Target: the PqqD family protein from the Erythrobacter/Porphyrobacter group (the sequence may be one domain of it).

Target sequence: MTDILDQTWRIDDDAVANKVGEETVILHMTSGIYFGLDEIGTLLWEGLKSGATPAAVCNAIVEEYDIERATVESDLRTFLAELAENQLISHA

Starting binder sequence, the first working design: SIKPLQESKALQELLKKGYISKEFVELLLEHGIIRVEDEENGVKFYDKNGNVVFELIEEDGEYYLYAYEDLPEDIKEAIEKQNFKKIKQ

Predicted complex (target, then binder):
Amino acid sequence: MTDILDQTWRIDDDAVANKVGEETVILHMTSGIYFGLDEIGTLLWEGLKSGATPAAVCNAIVEEYDIERATVESDLRTFLAELAENQLISHA
Amino acid sequence: SIKPLQESKALQELLKKGYISKEFVELLLEHGIIRVEDEENGVKFYDKNGNVVFELIEEDGEYYLYAYEDLPEDIKEAIEKQNFKKIKQ
């Protein structure tokens, strides 16, 4: 099995989003649920929207921020699981 | 991290039935209108500071828009494309 960080993920067609400051607000239209993403979650979301793998997003975060890679990887795995659980993303 | 902020069955129904569009919601988010509150016959829309901006009210099979403040021009233009009537404050 390919690591979820190395996979390509697609954003659900019914997820509408906009950035507010460094964070993101998402409405999942099918469920009527609003979600908020913090700064790291926003970077993941924008990366997935552009077709990047989570691993590529991780590399970019580690290069720009003073955050340990293991911490970023753990956060991104949690974000991916939560996004997928809420049907905001799926395997491409 | 990701946080569920709220759920609105009224908004879900409006979208499902086509009373409001995806594009309209995108515009609201762009303007920081990011919270809603379900009411018995409608839904109120709030900005990020907790101020009510407008609400949609269903009466006798029609939807009415009730503005609590002057709305941005692009939102006003988008409202004209939706299928509801504006009510003056």

Nothing here was measured in a lab: the structures are computed, and each effect was called from how a structure prediction model judged the interface.

### Mutant 1: positions 11, 12 and 34

This mutant carried L11→P, Q12→L and I34→G. On the binder's first helix, L11 packed on target L27 and Y34, while the Q12 side chain hydrogen-bonded to the backbone of target T30 and packed on T30 and S31. I34, on a strand, packed on target V25.

The mutations were together predicted to destabilize the complex severely, so the working design stayed as it was. The model no longer settled on a clear way of docking, leaving no new contacts to read. Proline is a poor fit inside a helix, which may have contributed, but the three changes can't be separated.

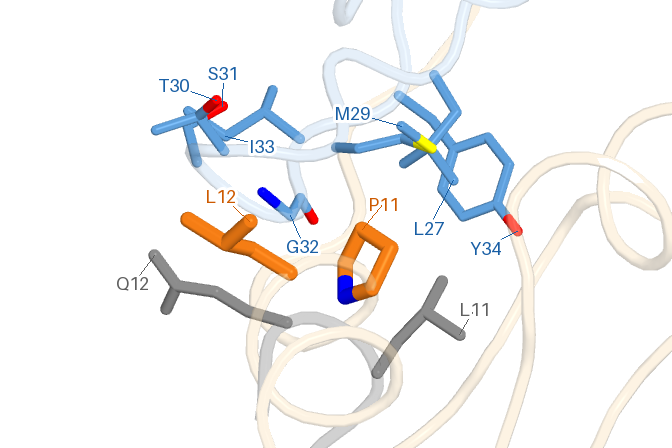
Close-up of L11→P and Q12→L laid onto the earlier design's pose, with the old side chains gray, the new ones orange and target residues L27, M29, T30, S31, G32, I33 and Y34 blue. Each close-up shows one of several predicted models, with close polar atoms joined by dashes; the text counts only contacts that most of the models share.

### Mutant 2: positions 1, 3 and 11

Next came S1→Q, K3→P and L11→A. S1 made backbone hydrogen bonds to target D38, and K3, on the binder's edge strand, paired backbone to backbone with target G36. L11 still sat against L27 and Y34.

The modelled interaction got far weaker, and the working design was kept. Again no trustworthy pose came out. Proline has no backbone NH to offer a hydrogen bond, a plausible handicap on a pairing strand, though alanine's smaller side chain at 11 could also have hurt.

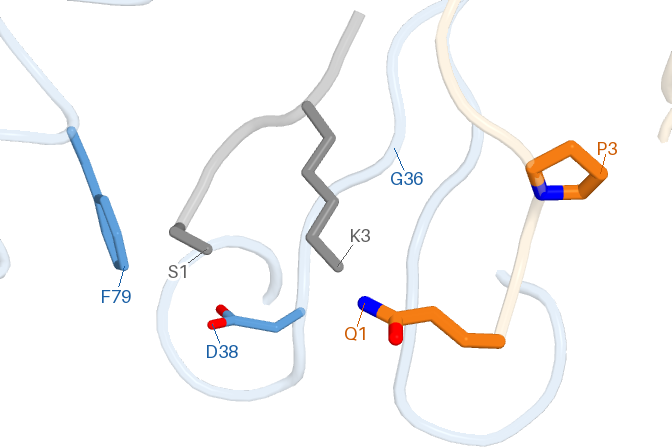
Close-up of S1→Q and K3→P laid onto the earlier design's pose, with target residues G36, D38 and F79.

### Mutant 3: positions 3, 4 and 6

This one combined K3→Y, P4→L and Q6→A, all on the edge strand. K3 paired with target G36 through its backbone, P4 packed on target F35, and Q6 both paired with and packed on target Y34.

The predicted effect was negative, plainly so, and the working design didn't change. Y3 kept the backbone pairing and added a hydrogen bond to target E23 plus packing on G36 and L37. L4 packed on I33 instead of F35, while A6 kept its contacts with Y34. The lost F35 contact may have mattered, but extra contacts at position 3 clearly didn't rescue the set.

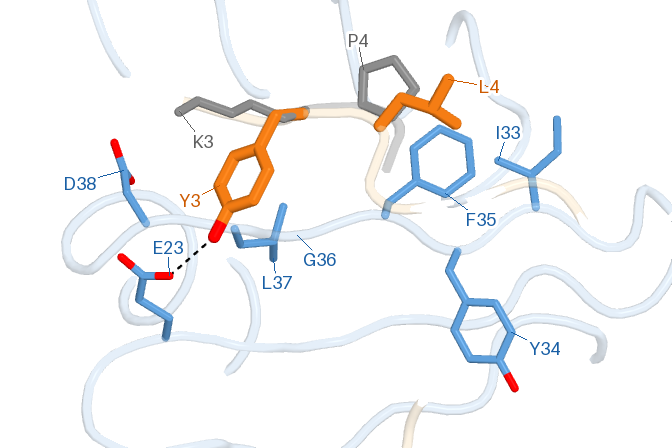
Close-up of K3→Y and P4→L, with target residues E23, I33, Y34, F35, G36, L37 and D38.

### Mutant 4: positions 2, 15 and 22

The mutations were I2→T, L15→P and K22→R. I2 packed on a greasy patch of the target: F35, L37, E82 and L83. L15, on the first helix, packed on target M29. K22, on the second helix, hydrogen-bonded to the backbone of D13 and packed on V16 and M29.

This set was predicted to diminish binding drastically, and the working design carried on unaltered. The binder could not be placed with confidence. Threonine is smaller and more polar than isoleucine, and proline tends to disrupt helices; either could be to blame.

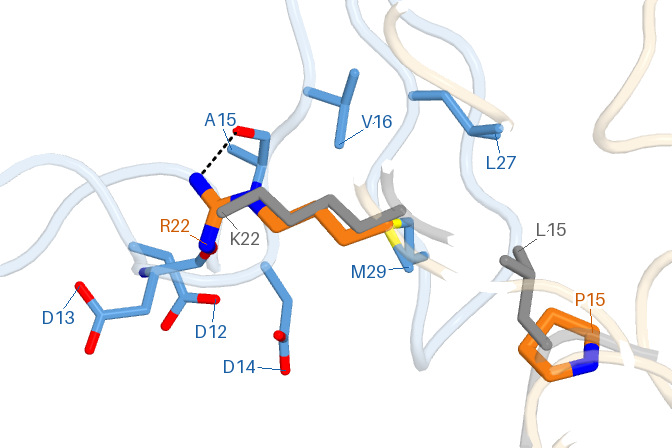
Close-up of L15→P and K22→R, with target residues D12, D13, D14, A15, V16, L27 and M29.

### Mutant 5: positions 4, 22 and 34

Here P4→I, K22→H and I34→V were tried together. P4 packed on target F35, K22 made the D13 hydrogen bond and packed on V16 and M29, and I34 packed on V25.

The combination was predicted to boost binding, a plain gain, and became the working design. I4 still packed on F35 and V34 on V25. H22 kept only M29. Elsewhere, binder L5 reached target V25 and binder K48 reached V20. Isoleucine suits strands better than proline does, which may have helped, but no single mutation can claim the gain.

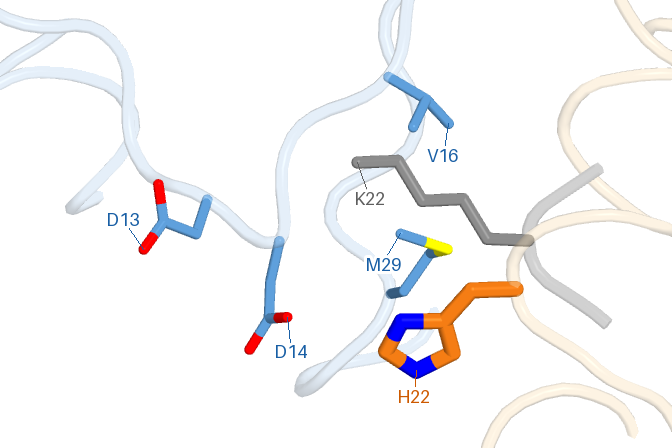
Close-up of K22→H, with target residues D13, D14, V16 and M29.

### Mutant 6: positions 5, 34 and 36

L5→F, V34→A and V36→L went in next. L5 was a busy strand residue, paired with Y34 by backbone and packed on V25, Y34, F35 and G36 of the target. V34 touched V25, and V36 touched Y34.

The complex was predicted to be strongly destabilized, so the mutant was dropped. There was no reliable pose to examine. One possible reason is that phenylalanine was too bulky for the crowded spot L5 filled, but the other two mutations also altered packing residues.

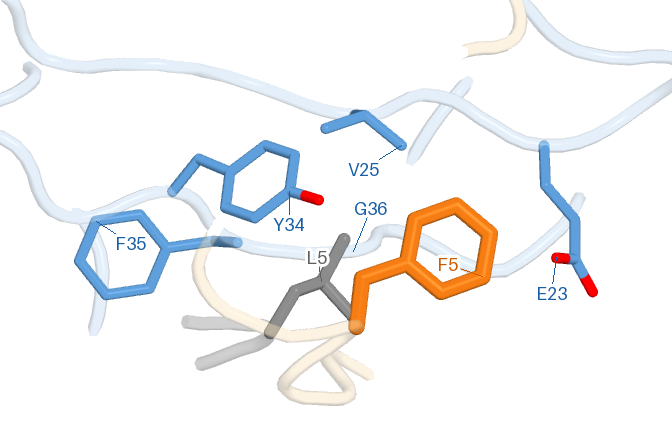
Close-up of L5→F, with target residues E23, V25, Y34, F35 and G36.

### Mutant 7: positions 1, 4 and 34

This mutant had S1→Q, I4→F and V34→K. In the working design S1 made only marginal contact with G36, D38, F79 and E82 of the target. I4 packed on F35 and V34 on V25.

The modelled interaction became much weaker, and the working design stood. The model gave no dependable docking. Placing a charged lysine where valine had met target V25 is a likely liability, though this trial can't isolate it.

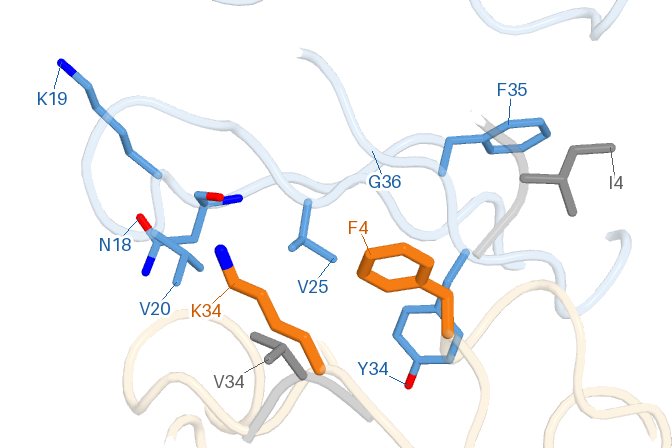
Close-up of I4→F and V34→K laid onto the earlier design's pose, with target residues N18, K19, V20, V25, Y34, F35 and G36.

### Mutant 8: positions 2, 15 and 22

I2→M, L15→T and H22→K were combined, the last restoring the starting lysine. I2 packed on F35, L37, E82 and L83 of the target and made a backbone hydrogen bond to E82. L15 and H22 both packed on M29.

The predicted effect was positive, and this mutant became the working design. M2 kept all of that and added F79 and N86. T15 still packed on M29 and hydrogen-bonded to its backbone, while K22 regained its D13 bond and V16 packing. Contacts from L5 to V25 and K48 to V20 disappeared. Methionine's long, flexible side chain probably suits the broad patch, but the gain belongs to the set.

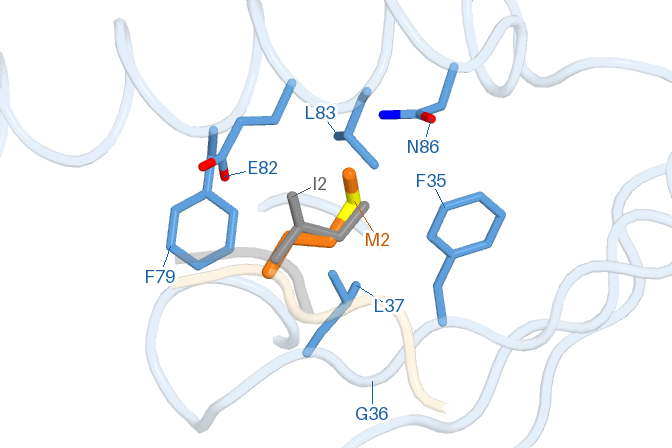
Close-up of I2→M, with target residues F35, G36, L37, F79, E82, L83 and N86.

### Mutant 9: positions 11, 15 and 22

The mutations were L11→I, T15→Y and K22→V. L11 packed on target L27 and Y34. T15 had its M29 contacts, and K22 its hydrogen bond to the D13 backbone and packing on V16.

Together they were predicted to stabilize the complex further, and the working design was updated. I11 packed on L27 and G32. Y15 packed on D14, M29 and T30 and hydrogen-bonded to D14. V22 gave up the D13 bond but held V16. Tyrosine offers both an aromatic face and a polar hydroxyl, a sensible match for this mixed surface.

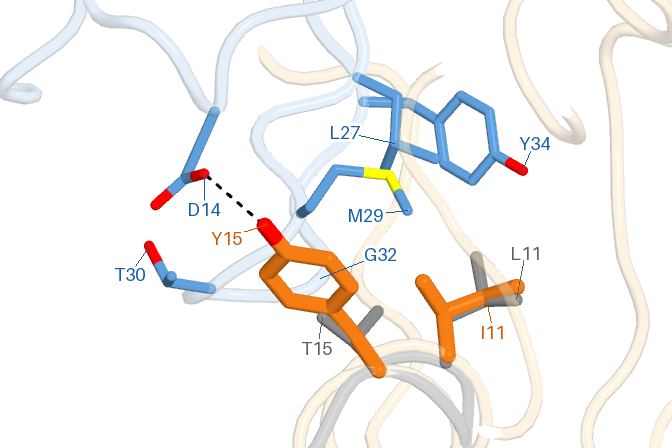
Close-up of L11→I and T15→Y, with target residues D14, L27, M29, T30, G32 and Y34.

### Mutant 10: positions 2, 12 and 22

M2→W, Q12→W and V22→L came next. M2 covered F35, L37, F79, E82, L83 and N86 of the target, with a backbone hydrogen bond to E82. Q12 bonded to the T30 backbone and packed on S31, and V22 packed on V16.

Binding was predicted to drop sharply, so the working design remained. W2 lost L83 and N86, though it hydrogen-bonded to E82. W12 kept its bond to T30, and L22 gained D14 and M29. Tryptophan's rigid bulk may have filled the patch at position 2 less well than methionine.

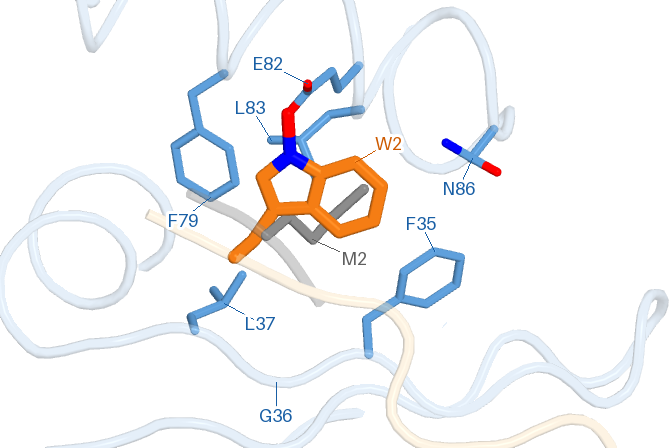
Close-up of M2→W, with target residues F35, G36, L37, F79, E82, L83 and N86.

### Mutant 11: positions 1, 3 and 36

This set was S1→Y, K3→L and V36→L. S1 made a backbone hydrogen bond to target D38, K3 paired with G36, and V36 packed on Y34.

The predicted effect was strongly negative, and the mutant was set aside. Y1 gained plenty, packing on D38, I40, G41, D75 and F79. L3 and L36 kept their old contacts, but M2 lost its bond to E82 and its packing on N86. Perhaps the bulky Y1 disturbed its neighbor M2; the contacts alone don't settle it.

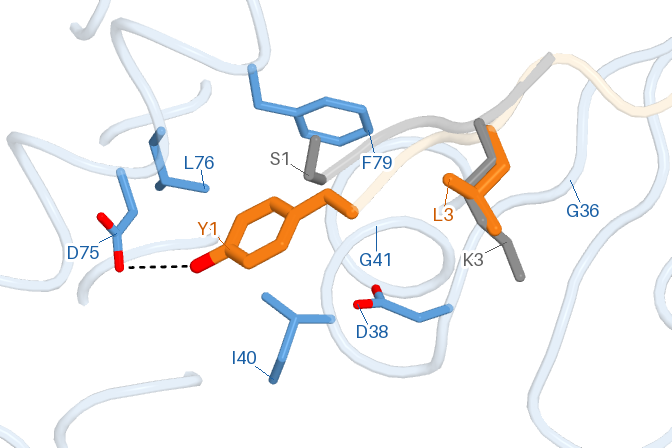
Close-up of S1→Y and K3→L, with target residues G36, D38, I40, G41, D75, L76 and F79.

### Mutant 12: positions 7, 20 and 36

E7→Y, I20→A and V36→M were introduced together. E7 packed on target I33, I20 (in the loop between the helices) packed on M29, and V36 packed on Y34.

The modelled interaction got far weaker, leaving the working design in place. Y7 packed on G32 rather than I33, A20 made only slight contact with M29, and M36 stayed on Y34. I11 also lost G32. Alanine is probably too short to fill isoleucine's place against M29, but it can't be blamed alone.

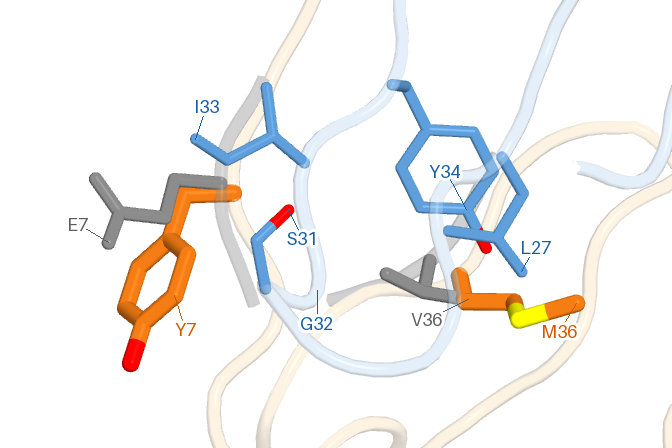
Close-up of E7→Y and V36→M, with target residues L27, S31, G32, I33 and Y34.

### Mutant 13: positions 2, 26 and 30

M2→F was joined by E26→D and E30→Q on the second helix. M2 covered its greasy patch and bonded to E82, E26 packed on V16, and E30 just grazed target N18.

The predicted effect was essentially neutral, and the working design was retained. F2 held the whole patch and added L88, but its backbone bond to E82 was gone. D26 and Q30 behaved like the residues they replaced. The gained and lost contacts may have offset each other.

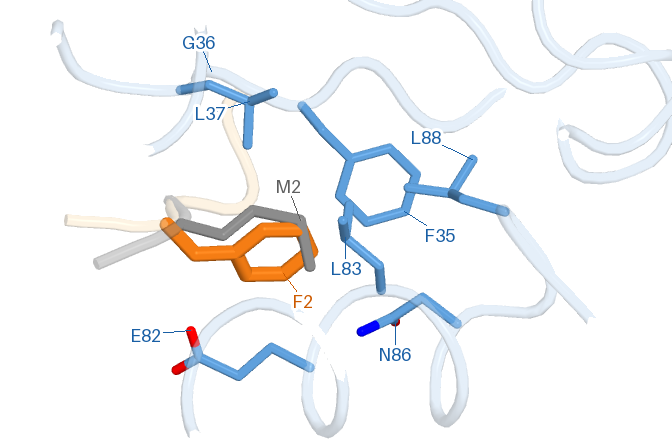
Close-up of M2→F, with target residues F35, G36, L37, E82, L83, N86 and L88.

### Mutant 14: positions 3, 5 and 20

Here the mutations were K3→I, L5→V and I20→N. K3 paired with G36. L5 paired with Y34 and packed on Y34, F35 and G36. I20 packed on M29.

The complex was predicted to be destabilized by a large margin, and the working design held. I3 and V5 kept their backbone pairing, but V5 no longer packed on G36 and M2 lost its bond to E82. N20 still touched M29. Valine's shorter side chain may fill the site less fully, yet these modest changes don't explain so large a drop.

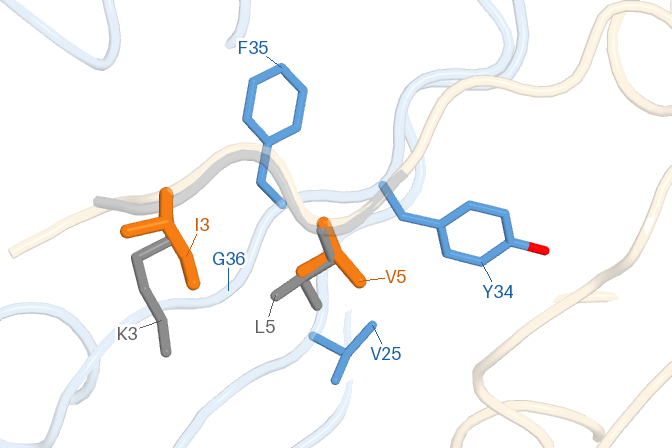
Close-up of K3→I and L5→V, with target residues V25, Y34, F35 and G36.

### Mutant 15: positions 3, 30 and 36

K3→W, E30→Y and V36→A were next. K3 touched G36 through backbone pairing, E30 barely met N18, and V36 packed on Y34.

This was predicted to diminish binding heavily, so nothing was carried forward. W3 kept the pairing and spread over E23, G36, L37 and D38. Y30 and A36 kept their predecessors' contacts. Meanwhile M2 lost its E82 bond and N86 packing, and Q12 lost its bond to T30. Tryptophan's bulk may have cost more nearby than it gained.

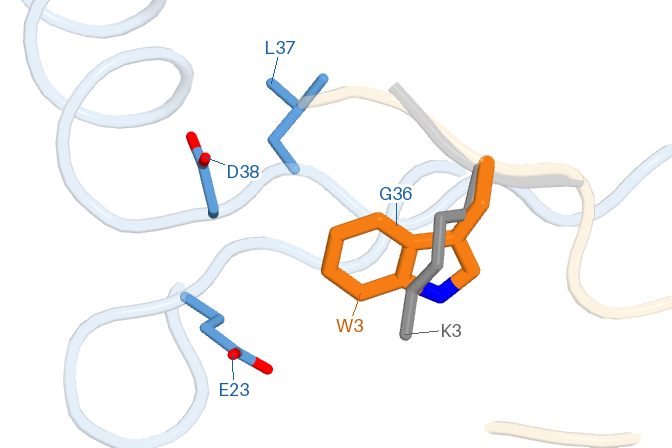
Close-up of K3→W, with target residues E23, G36, L37 and D38.

### Mutant 16: positions 7, 8 and 12

The trio was E7→D, S8→T and Q12→M. E7 packed on I33, S8 paired by backbone with G32, and Q12 hydrogen-bonded to the T30 backbone while packing on S31.

The predicted effect was negative, though not drastic, and the working design stayed. D7 made only faint contact with S31, G32 and I33. T8 kept its pairing and packed on G32 and Y34. M12 packed on T30 and S31 but lost the hydrogen bond, which methionine's nonpolar side chain is poorly suited to replace. That loss is a reasonable suspect, not an isolated cause.

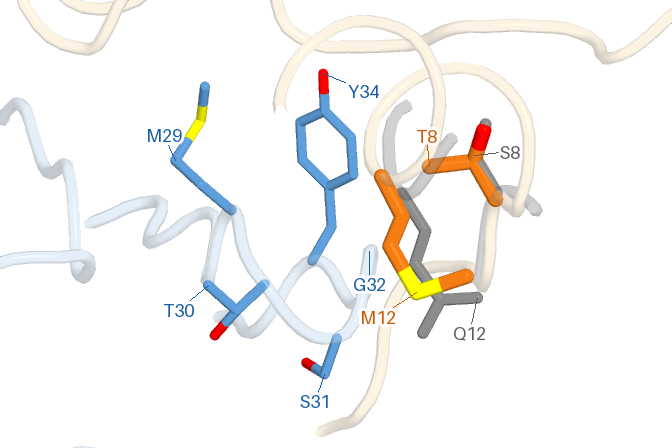
Close-up of S8→T and Q12→M, with target residues M29, T30, S31, G32 and Y34.

### Mutant 17: positions 5, 30 and 36

L5→I, E30→D and V36→A were combined. L5 paired with Y34 and packed on Y34, F35 and G36; E30 skimmed N18; V36 packed on Y34.

The modelled interaction was plainly weaker, and the working design was unchanged. I5 kept every contact and added V25, D30 hydrogen-bonded to N18, and A36 stayed on Y34. Q12, however, lost its bond to T30. Alanine's smaller size at 36 could have loosened the packing, but the contact changes don't clearly account for the result.

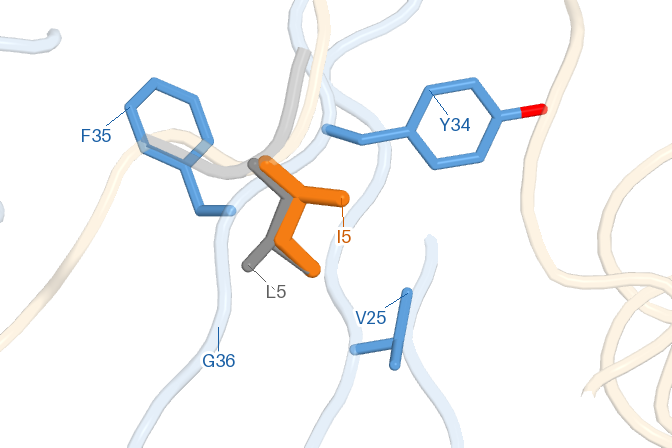
Close-up of L5→I, with target residues V25, Y34, F35 and G36.

### Mutant 18: positions 4, 26 and 29

This mutant carried I4→R, E26→D and L29→M. I4 packed on I33 and F35, E26 on V16, and L29 on V16 and A17, with a backbone hydrogen bond to N18.

Predicted binding hardly moved, so the working design was kept. R4 held I33 but lost F35. D26 still packed on V16, and M29 kept its contacts while adding V25. Arginine's long side chain has enough nonpolar length to pack on I33, which may be why it was tolerated.

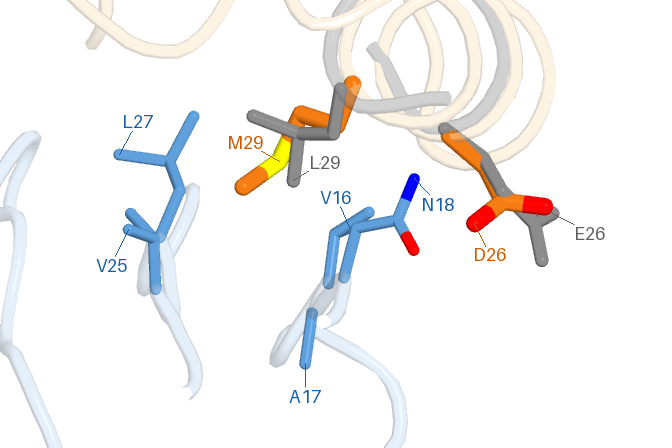
Close-up of E26→D and L29→M, with target residues V16, A17, N18, V25 and L27.

### Mutant 19: positions 3, 22 and 26

K3→E, V22→I and E26→R were tested together. K3 paired with G36, while V22 and E26 both packed on V16.

No meaningful change was predicted, and the working design stayed put. E3 kept the pairing, I22 added D14 and M29 to V16, and R26 still packed on V16. M2 lost its backbone bond to E82, while S1 gained backbone pairing with D38. Position 3 interacts through its backbone here, so swapping one charged side chain for another may matter little.

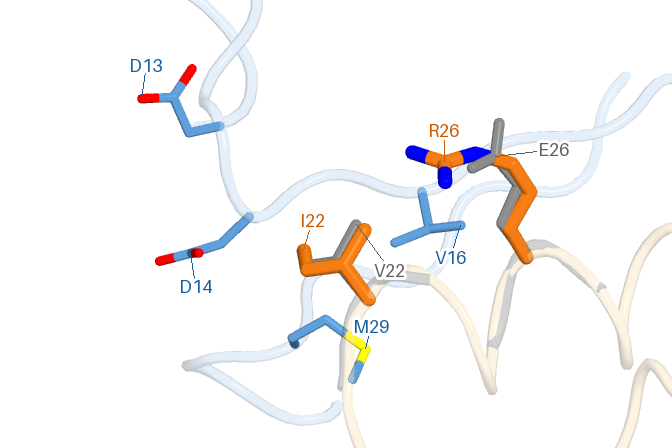
Close-up of V22→I and E26→R, with target residues D13, D14, V16 and M29.

The best design overall was therefore mutant 9, predicted to bind far better than the start. It differs by I2→M, P4→I, L11→I, L15→Y, K22→V and I34→V.

Final binder sequence: SMKILQESKAIQELYKKGYISVEFVELLLEHGIVRVEDEENGVKFYDKNGNVVFELIEEDGEYYLYAYEDLPEDIKEAIEKQNFKKIKQ

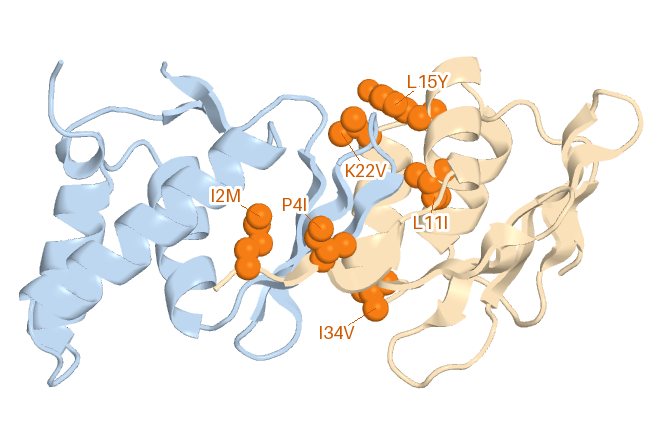
The whole final complex, with the target pale blue, the binder pale orange and the side chains that differ from the start shown as orange spheres.

### What this target wants from a binder

The predictions favor an edge strand, binder residues 3 to 8, paired along target G32 to G36. L5 is its packing center, and F, V and I there all appeared in losing sets. At position 3, K and E were accepted, while Y, L, I and W came with losses even though they kept the pairing; proline fared badly too.

Position 2 wants a sizeable nonpolar side chain over F35, L37, F79 and L83. Methionine did well and phenylalanine held level, while threonine and tryptophan sat in failed sets. On the first helix, the predictions favor isoleucine at 11, glutamine at 12 to bond with T30, and tyrosine at 15 near D14 and M29. Avoid proline in this helix.

Around V16, positions 22 and 26 look forgiving: V or I worked at 22, and E, D or R at 26. I20 against M29 and V36 against Y34 are best left alone, since every set that changed them lost. Nearly all of these mutations traveled in groups, so treat each lesson as a lead to test singly, not a rule.